Fitting a helical minibinder to the copper chaperone PCu(A)C

A surface that mixes methionines with polar and charged groups poses a double problem. A binder has to cover the flexible, greasy side chains while leaving their polar neighbors either a partner or access to water. Such a surface, formed by strands and proline-containing loops, was the site addressed here on the copper chaperone PCu(A)C from Pseudomonadota.

The target sequence, possibly a single domain of the protein, was: MKTKTILTAAALALASALTHAHSFKVGDIDIGHPYARATGPGQPTGGGYLKLENKGRDDRLVSARAAVSASVELHSMTMEGDVMRMRQVEGVALPAGQTVELKPGGYHIMFVGLKAPLKDGDKFPMTLKFEKAGEVEVTVNVEAPKAGAAAEHKH

The starting minibinder, 63 residues long, was: SEREKERVIRELERRVAGKSPELRRRFRRFVRRLKHKQADEYRRMSLDELHHLLQLYINFYEQ

Structure prediction before any mutation:
Amino acid sequence: MKTKTILTAAALALASALTHAHSFKVGDIDIGHPYARATGPGQPTGGGYLKLENKGRDDRLVSARAAVSASVELHSMTMEGDVMRMRQVEGVALPAGQTVELKPGGYHIMFVGLKAPLKDGDKFPMTLKFEKAGEVEVTVNVEAPKAGAAAEHKH
Amino acid sequence: SEREKERVIRELERRVAGKSPELRRRFRRFVRRLKHKQADEYRRMSLDELHHLLQLYINFYEQ
């Protein structure tokens, strides 16, 4: 029995651990899996999403910026019965010890005035600003829409 | 203008029509509700905001 078999098993375990390589941290805030949806031709805005795990004191996500768009806004989306409302917010509260997820149907990031389409597989930097923890740069991964016909269009 | 908003709506409806008859029906219902139950908000929306809201709706239900 040779040590090569053991090294193969260890390599597989290490590959599994690397799936968290897209996590980011600032102070006591862990930032999980920043992503954006791929956009169609001529789409003027994009949606950005991520998870914020606040292991520290009360904080707030107050702004974001990215070179892919003219500006970046923080928005909320709520459902009141069958009515969907979206509005810009001045910040996203991060209560101490809580996890806040930015997702479709909740708080999310809006890239306003996209300079070019966001294509599946693209990556781009985004800077998040927290009231207490400060600024951090994350890498945003662009993901295709699940129903892929529009994502397959070439424009 | 309302003309430009209608173009955005038709473009996105066309994109969903090729995916699912149910998604197309849900999309049409959502737009009707937006225009009637949120008429003031709809009127004040920019084209970019409307496009984003409609795409967000599609992405939320496109599972």

All structures and binding effects described here were computed, and only experiments could confirm them. Each mutant was made from the working design, meaning the best one so far, and compared with it.

The first mutant paired L53I with E62Q in the binder's fourth helix, where Leu53 lay against the target's Met84 and Met86, and Glu62 against its Ala147. Affinity was estimated to be lower than that of the starting design, and neither substitution was kept. No reliable bound structure emerged. A beta-branched isoleucine may have fitted the helix or the methionines poorly, but its effect could not be separated from that of E62Q.

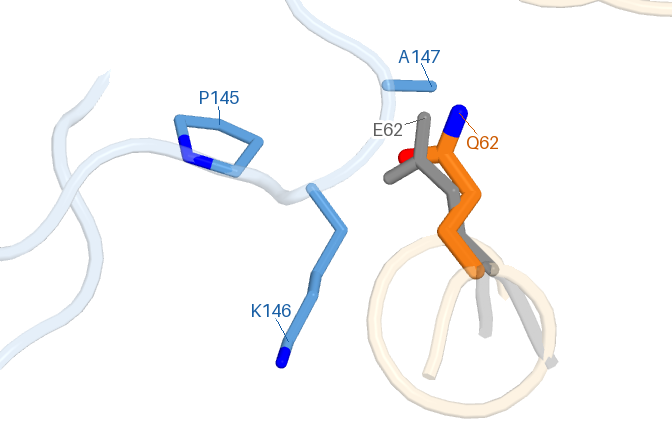
E62Q, with the mutant laid onto the earlier design's pose, showing the old side chain in gray, the new one in orange, and target Pro145, Lys146 and Ala147 in blue. Dashes in these pictures mark polar contacts in a single prediction; the text follows the consensus of the predictions, so the two can differ.

K37E and H52D introduced two carboxylates. The binder's Lys37 had formed a salt bridge with target Asp82 and touched Val83, while its His52 had hydrogen-bonded to target Thr45 and His108 and rested on Met86 and Met110. Carrying both substitutions, the binder was predicted to attach less firmly, and they were dropped. Its placement was uncertain, though repulsion from Asp82 and burial of a charge beside methionines were both plausible costs.

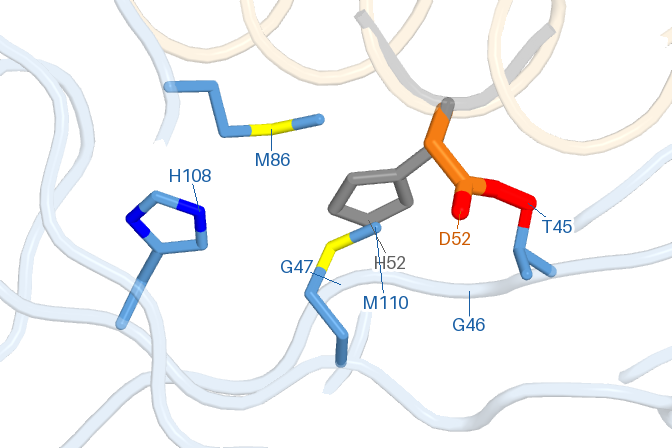
H52D among target Thr45, Met86, His108 and Met110.

E62W put a large aromatic ring in place of the glutamate that touched target Ala147. The calculations suggested essentially unchanged binding, so Glu62 stayed. The tryptophan reached target Pro145, but the binder's Leu56 lost contact with target Met77 and Pro104, and its Phe60 with Pro104. The gain and the losses may have canceled.

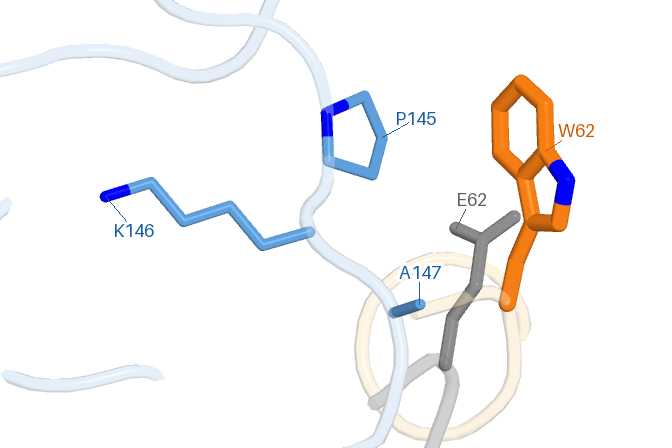
E62W beside target Pro145, Lys146 and Ala147.

D48E and E49V altered the early part of the fourth helix, where Asp48 leaned on target Pro44 and Glu49 only grazed target Met86. The mutant was classed as affinity-neutral in the prediction and was set aside. Glu48 brushed the target's Thr45, Met110 and Val112, and Val49 its His75, Met86 and Met110. Such glancing contacts probably buried too little surface to matter.

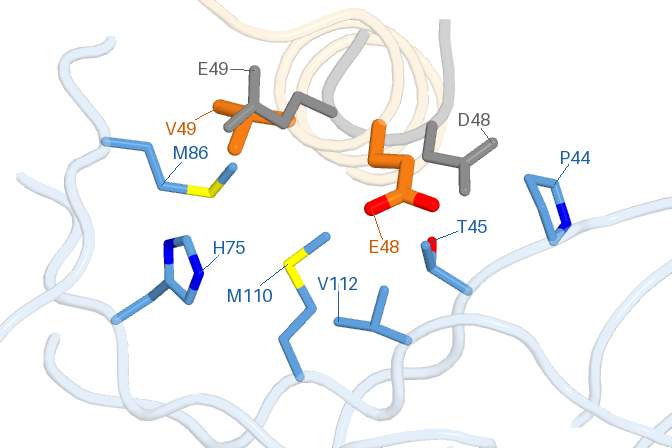
D48E and E49V with target Pro44, Thr45, His75, Met86, Met110 and Val112.

Q38W and L56W enlarged two interface residues. Gln38, in a binder loop, had hydrogen-bonded to the backbone of target Met84 and lain against Val83 and Arg85. The binder's Leu56 had touched target Met77, Pro104 and His108. Estimated affinity fell below that of the working design, which was retained. The complex could not be modeled with confidence, so crowding by either ring and loss of the hydrogen bond remained conjectures.

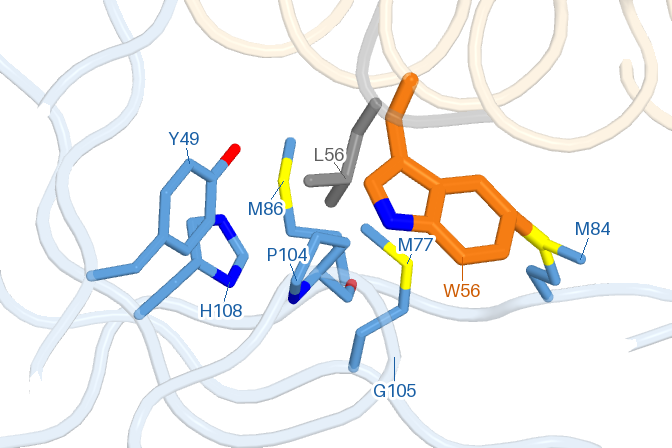
L56W among target Tyr49, Met77, Pro104 and His108.

H52A removed the imidazole that bonded to target Thr45 and His108 and covered Met86 and Met110. The binder was expected to attach about as firmly as before, and the histidine was kept. Alanine only skimmed Thr45 and the two methionines, while the binder's Gln63 gained a contact with target Pro104. The histidine's hydrogen bonds may have done little more than repay the cost of stripping water from it.

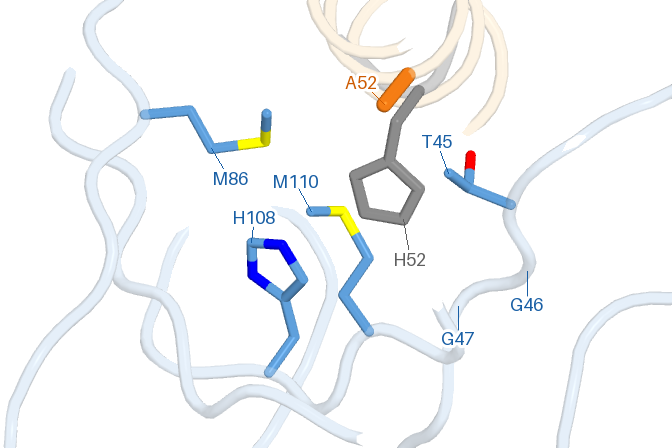
H52A with target Thr45, Met86, His108 and Met110.

Q38N shortened by one methylene the side chain that lay along target Val83 and Arg85 and bonded to the Met84 backbone. Modeling suggested poorer binding, and Gln38 remained. There was no dependable structure to inspect, but since the amide was conserved, reach was the likely issue. A backbone partner has little freedom to move toward a shorter side chain.

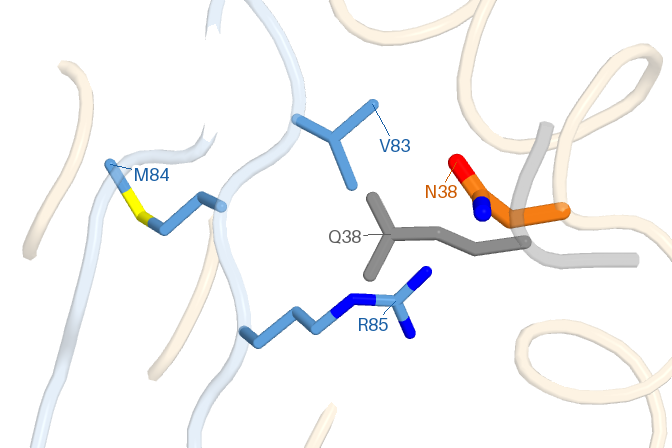
Q38N beside target Val83, Met84 and Arg85.

Q55T and E62Y changed a glutamine that scarcely met target Gln43 and the glutamate next to target Ala147. The prediction placed this mutant in the affinity-neutral class, and it was not adopted. Thr55 stayed at the fringe of Gln43, and Tyr62 found no lasting partner. Contacts from binder Leu56 to target Pro104 and from binder Phe60 to target Gly105 lapsed. Both substituted positions appeared to be peripheral.

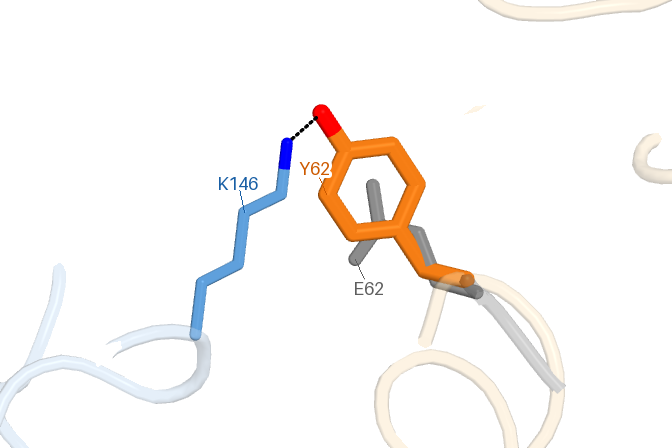
E62Y near target Lys146, with the old binder laid onto the new pose.

K37Y and E62V replaced the lysine paired with target Asp82 and the glutamate resting on target Ala147. The mutant's affinity was estimated to be lower, and it was discarded. Its binding geometry was unresolved. Because position 62 had tolerated other residues, the missing salt bridge was the likelier cause, although valine is also a poor helix former.

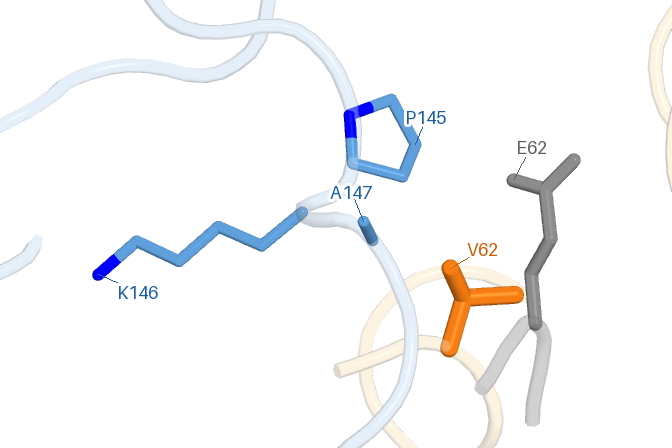
E62V beside target Pro145, Lys146 and Ala147.

E41K and N59K each placed a lysine opposite an arginine. Glu41, in the binder's third helix, had formed a salt bridge with target Arg85, and binder Asn59 had touched target Arg37. With this pair the binder was predicted to hold less firmly, and the working design stood. No trustworthy arrangement was obtained, but repulsion between like charges at either site was a reasonable explanation.

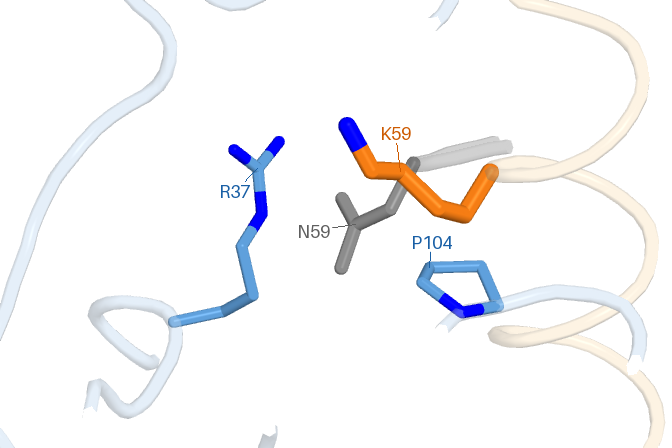
N59K with target Arg37 and Pro104.

R33K exchanged one cation for another in the second helix, where Arg33 formed a salt bridge with target Asp82. The computation indicated much the same binding, and arginine was retained. Lysine preserved the bridge, which suggested that either positive group could serve. Contacts from binder Leu56 to target Met77 and from binder Phe60 to target Pro104 disappeared without evident cost.

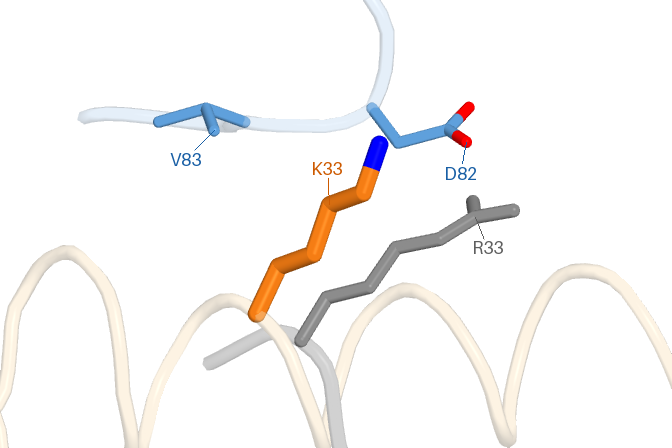
R33K beside target Asp82 and Val83.

L56Q put an amide where leucine had met the target's Met77, Pro104 and His108. The substitution was predicted to be strongly affinity-enhancing, and this mutant became the working design. Gln56 still lay against Met77 and His108 and now hydrogen-bonded to target Tyr49. Near the binder's C-terminus, Tyr61 gained a backbone-to-backbone hydrogen bond with target Ala150, Glu62 met target Pro145, and Gln63 met target Pro104. Glutamine probably suited this mixed patch because its methylenes supplied packing while its tip satisfied the tyrosine hydroxyl.

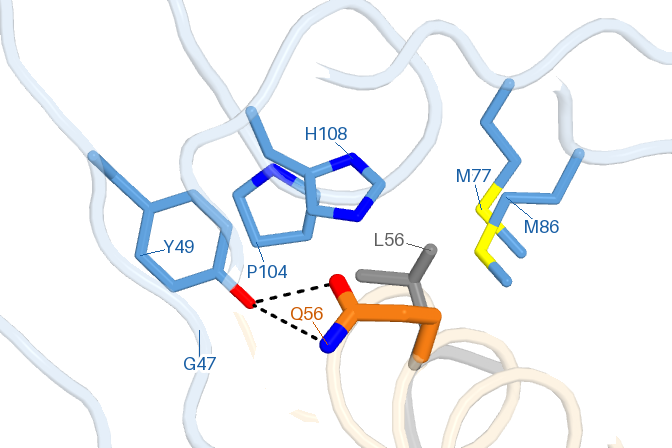
L56Q among target Tyr49, Met77, Pro104 and His108.

E22L and H52F replaced a second-helix glutamate that grazed target Ala151 and the histidine bonded to target Thr45 and His108. Affinity was estimated to be lower than that of the new working design, so neither was carried forward. Leu22 had no stable partner. Phe52 spread over target Thr45, Gly46, Gly47, Met86, His108 and Met110 without hydrogen bonds, and binder Asp48 reached Thr45. However, binder Gln56 left target His108, and binder Asn59 lost a hydrogen bond to target Tyr49 and a contact with Pro104. The larger ring may have made room for itself at its neighbors' expense.

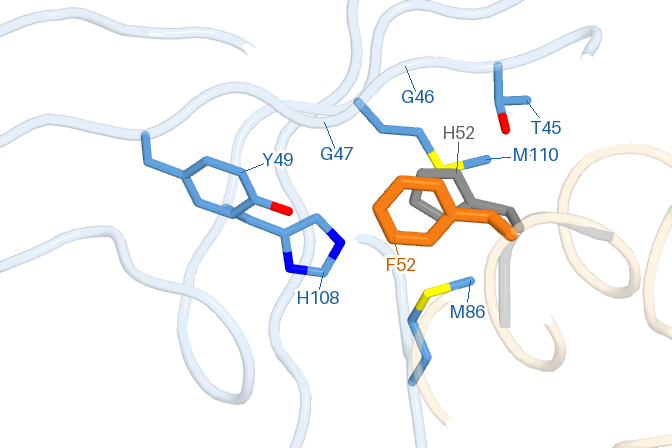
H52F among target Thr45, Gly46, Gly47, Tyr49, Met86, His108 and Met110.

F60W enlarged the aromatic residue lying on the target loop at Pro104 and Gly105. Carrying it, the binder was expected to attach more firmly, and it joined L56Q in the working design. Trp60 kept both contacts and extended to target Met79 and Lys154, although the backbone bond between binder Tyr61 and target Ala150 was lost. The broader indole presumably covered more of the surface around the loop.

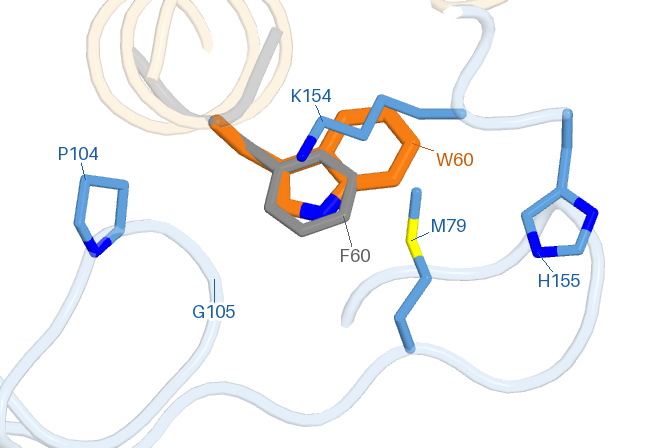
F60W with target Met79, Pro104, Gly105 and Lys154.

L53P placed proline within the fourth helix, at a leucine that now rested on target Met84. The calculations pointed to far poorer binding, and the mutant was rejected. Pro53 touched Met84 and Met86, and binder Ser20 and Gln56 gained contacts with target Ala150 and Met86, respectively. Yet binder Gln55, Gln56 and Trp60 parted from target Gln43, Met77 and Met79, in that order. Lacking a backbone amide hydrogen, proline probably distorted the helix that presented them.

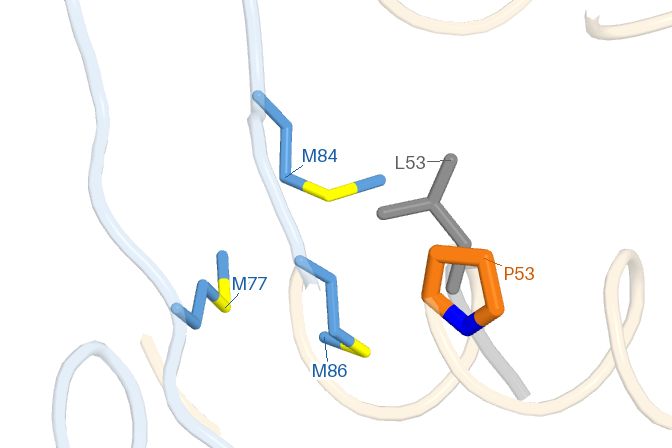
L53P beside target Met77, Met84 and Met86.

R29Q and L53F changed a second-helix arginine with no persistent target contact and the same leucine on target Met84. The pair was classed as affinity-enhancing by the prediction, and both entered the working design. Gln29 made no lasting contact either, whereas Phe53 lay against target Met77, Met84, Arg85 and Met86. The salt bridge to target Asp82 passed from binder Arg33 to Lys37, and binder Trp60 left target Met79. Aromatic rings pack well against polarizable methionine sulfur, making Phe53 the more plausible contributor, though it was never tested alone.

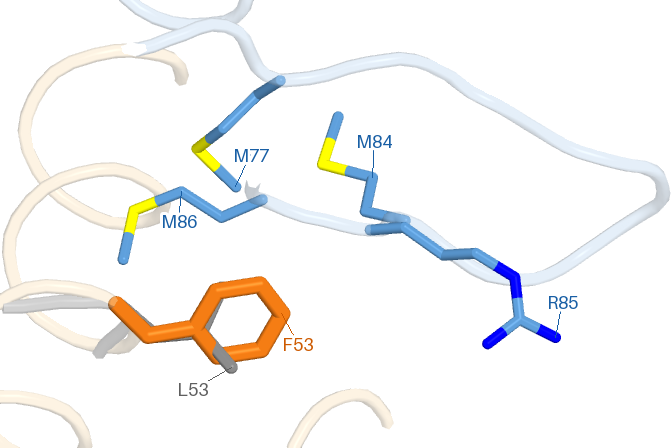
L53F among target Met77, Met84, Arg85 and Met86.

K37R and H52T altered the lysine that bridged to target Asp82 and touched Val83, and the histidine bonded to target Thr45 and His108. Estimated affinity was far below that of the working design, and neither was kept. The binder's new Arg37 held the salt bridge but no longer packed against Asp82 or Val83. Thr52 retained the Thr45 bond and the methionine contacts but lost His108. Since alanine had been tolerated at position 52 in an earlier background, that missing bond was an unlikely sole cause. Lost packing at position 37 or threonine's low helix propensity may have contributed, but the contacts did not explain so large a drop.

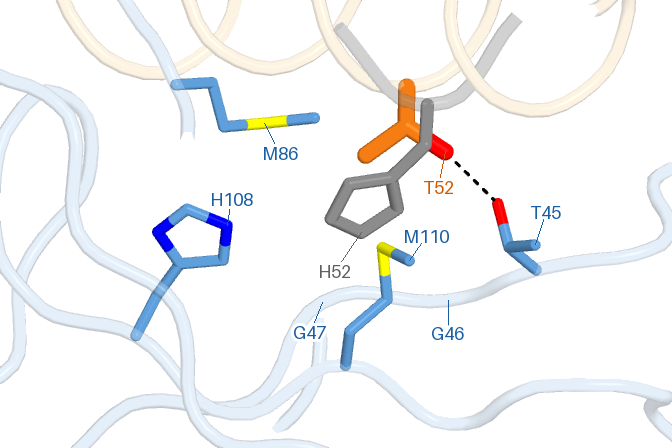
H52T with target Thr45, Met86, His108 and Met110.

The best design of the series carried R29Q, L53F, L56Q and F60W. It was predicted to bind far better than the start, and its interface was modeled with confidence.

Its sequence was: SEREKERVIRELERRVAGKSPELRRRFRQFVRRLKHKQADEYRRMSLDELHHFLQQYINWYEQ

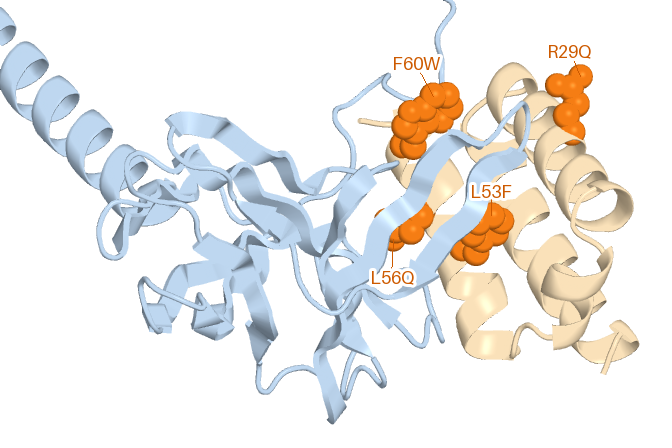
The whole final complex, with the target in pale blue, the binder in pale orange, and the side chains changed by R29Q, L53F, L56Q and F60W as orange spheres.

The predictions favored an unbroken fourth helix whose side chains matched the target patch by patch. The clearest preferences were glutamine at binder position 56, packing against target Met77 and His108 while bonding to Tyr49, and tryptophan at 60, over target Pro104 and Gly105. Phenylalanine at 53, among the target's methionines, was supported as part of a pair. Outside that helix, the predictions favored a glutamine at 38 long enough to reach the target's Met84 backbone. They were also consistent with a need for complementary charges: lysine at 37 and either cation at 33 near target Asp82, and glutamate at 41 opposite target Arg85.

The changes tried at binder positions 48, 49, 55 and 62 offered no predicted gain. Position 52 accepted histidine or alanine, whereas aspartate, phenylalanine and threonine appeared only in double mutants predicted to bind less well. The predictions argued most directly against proline at 53 and a shortened amide at 38, and more tentatively against tryptophan at 38 or 56 and like charges facing each other across the interface.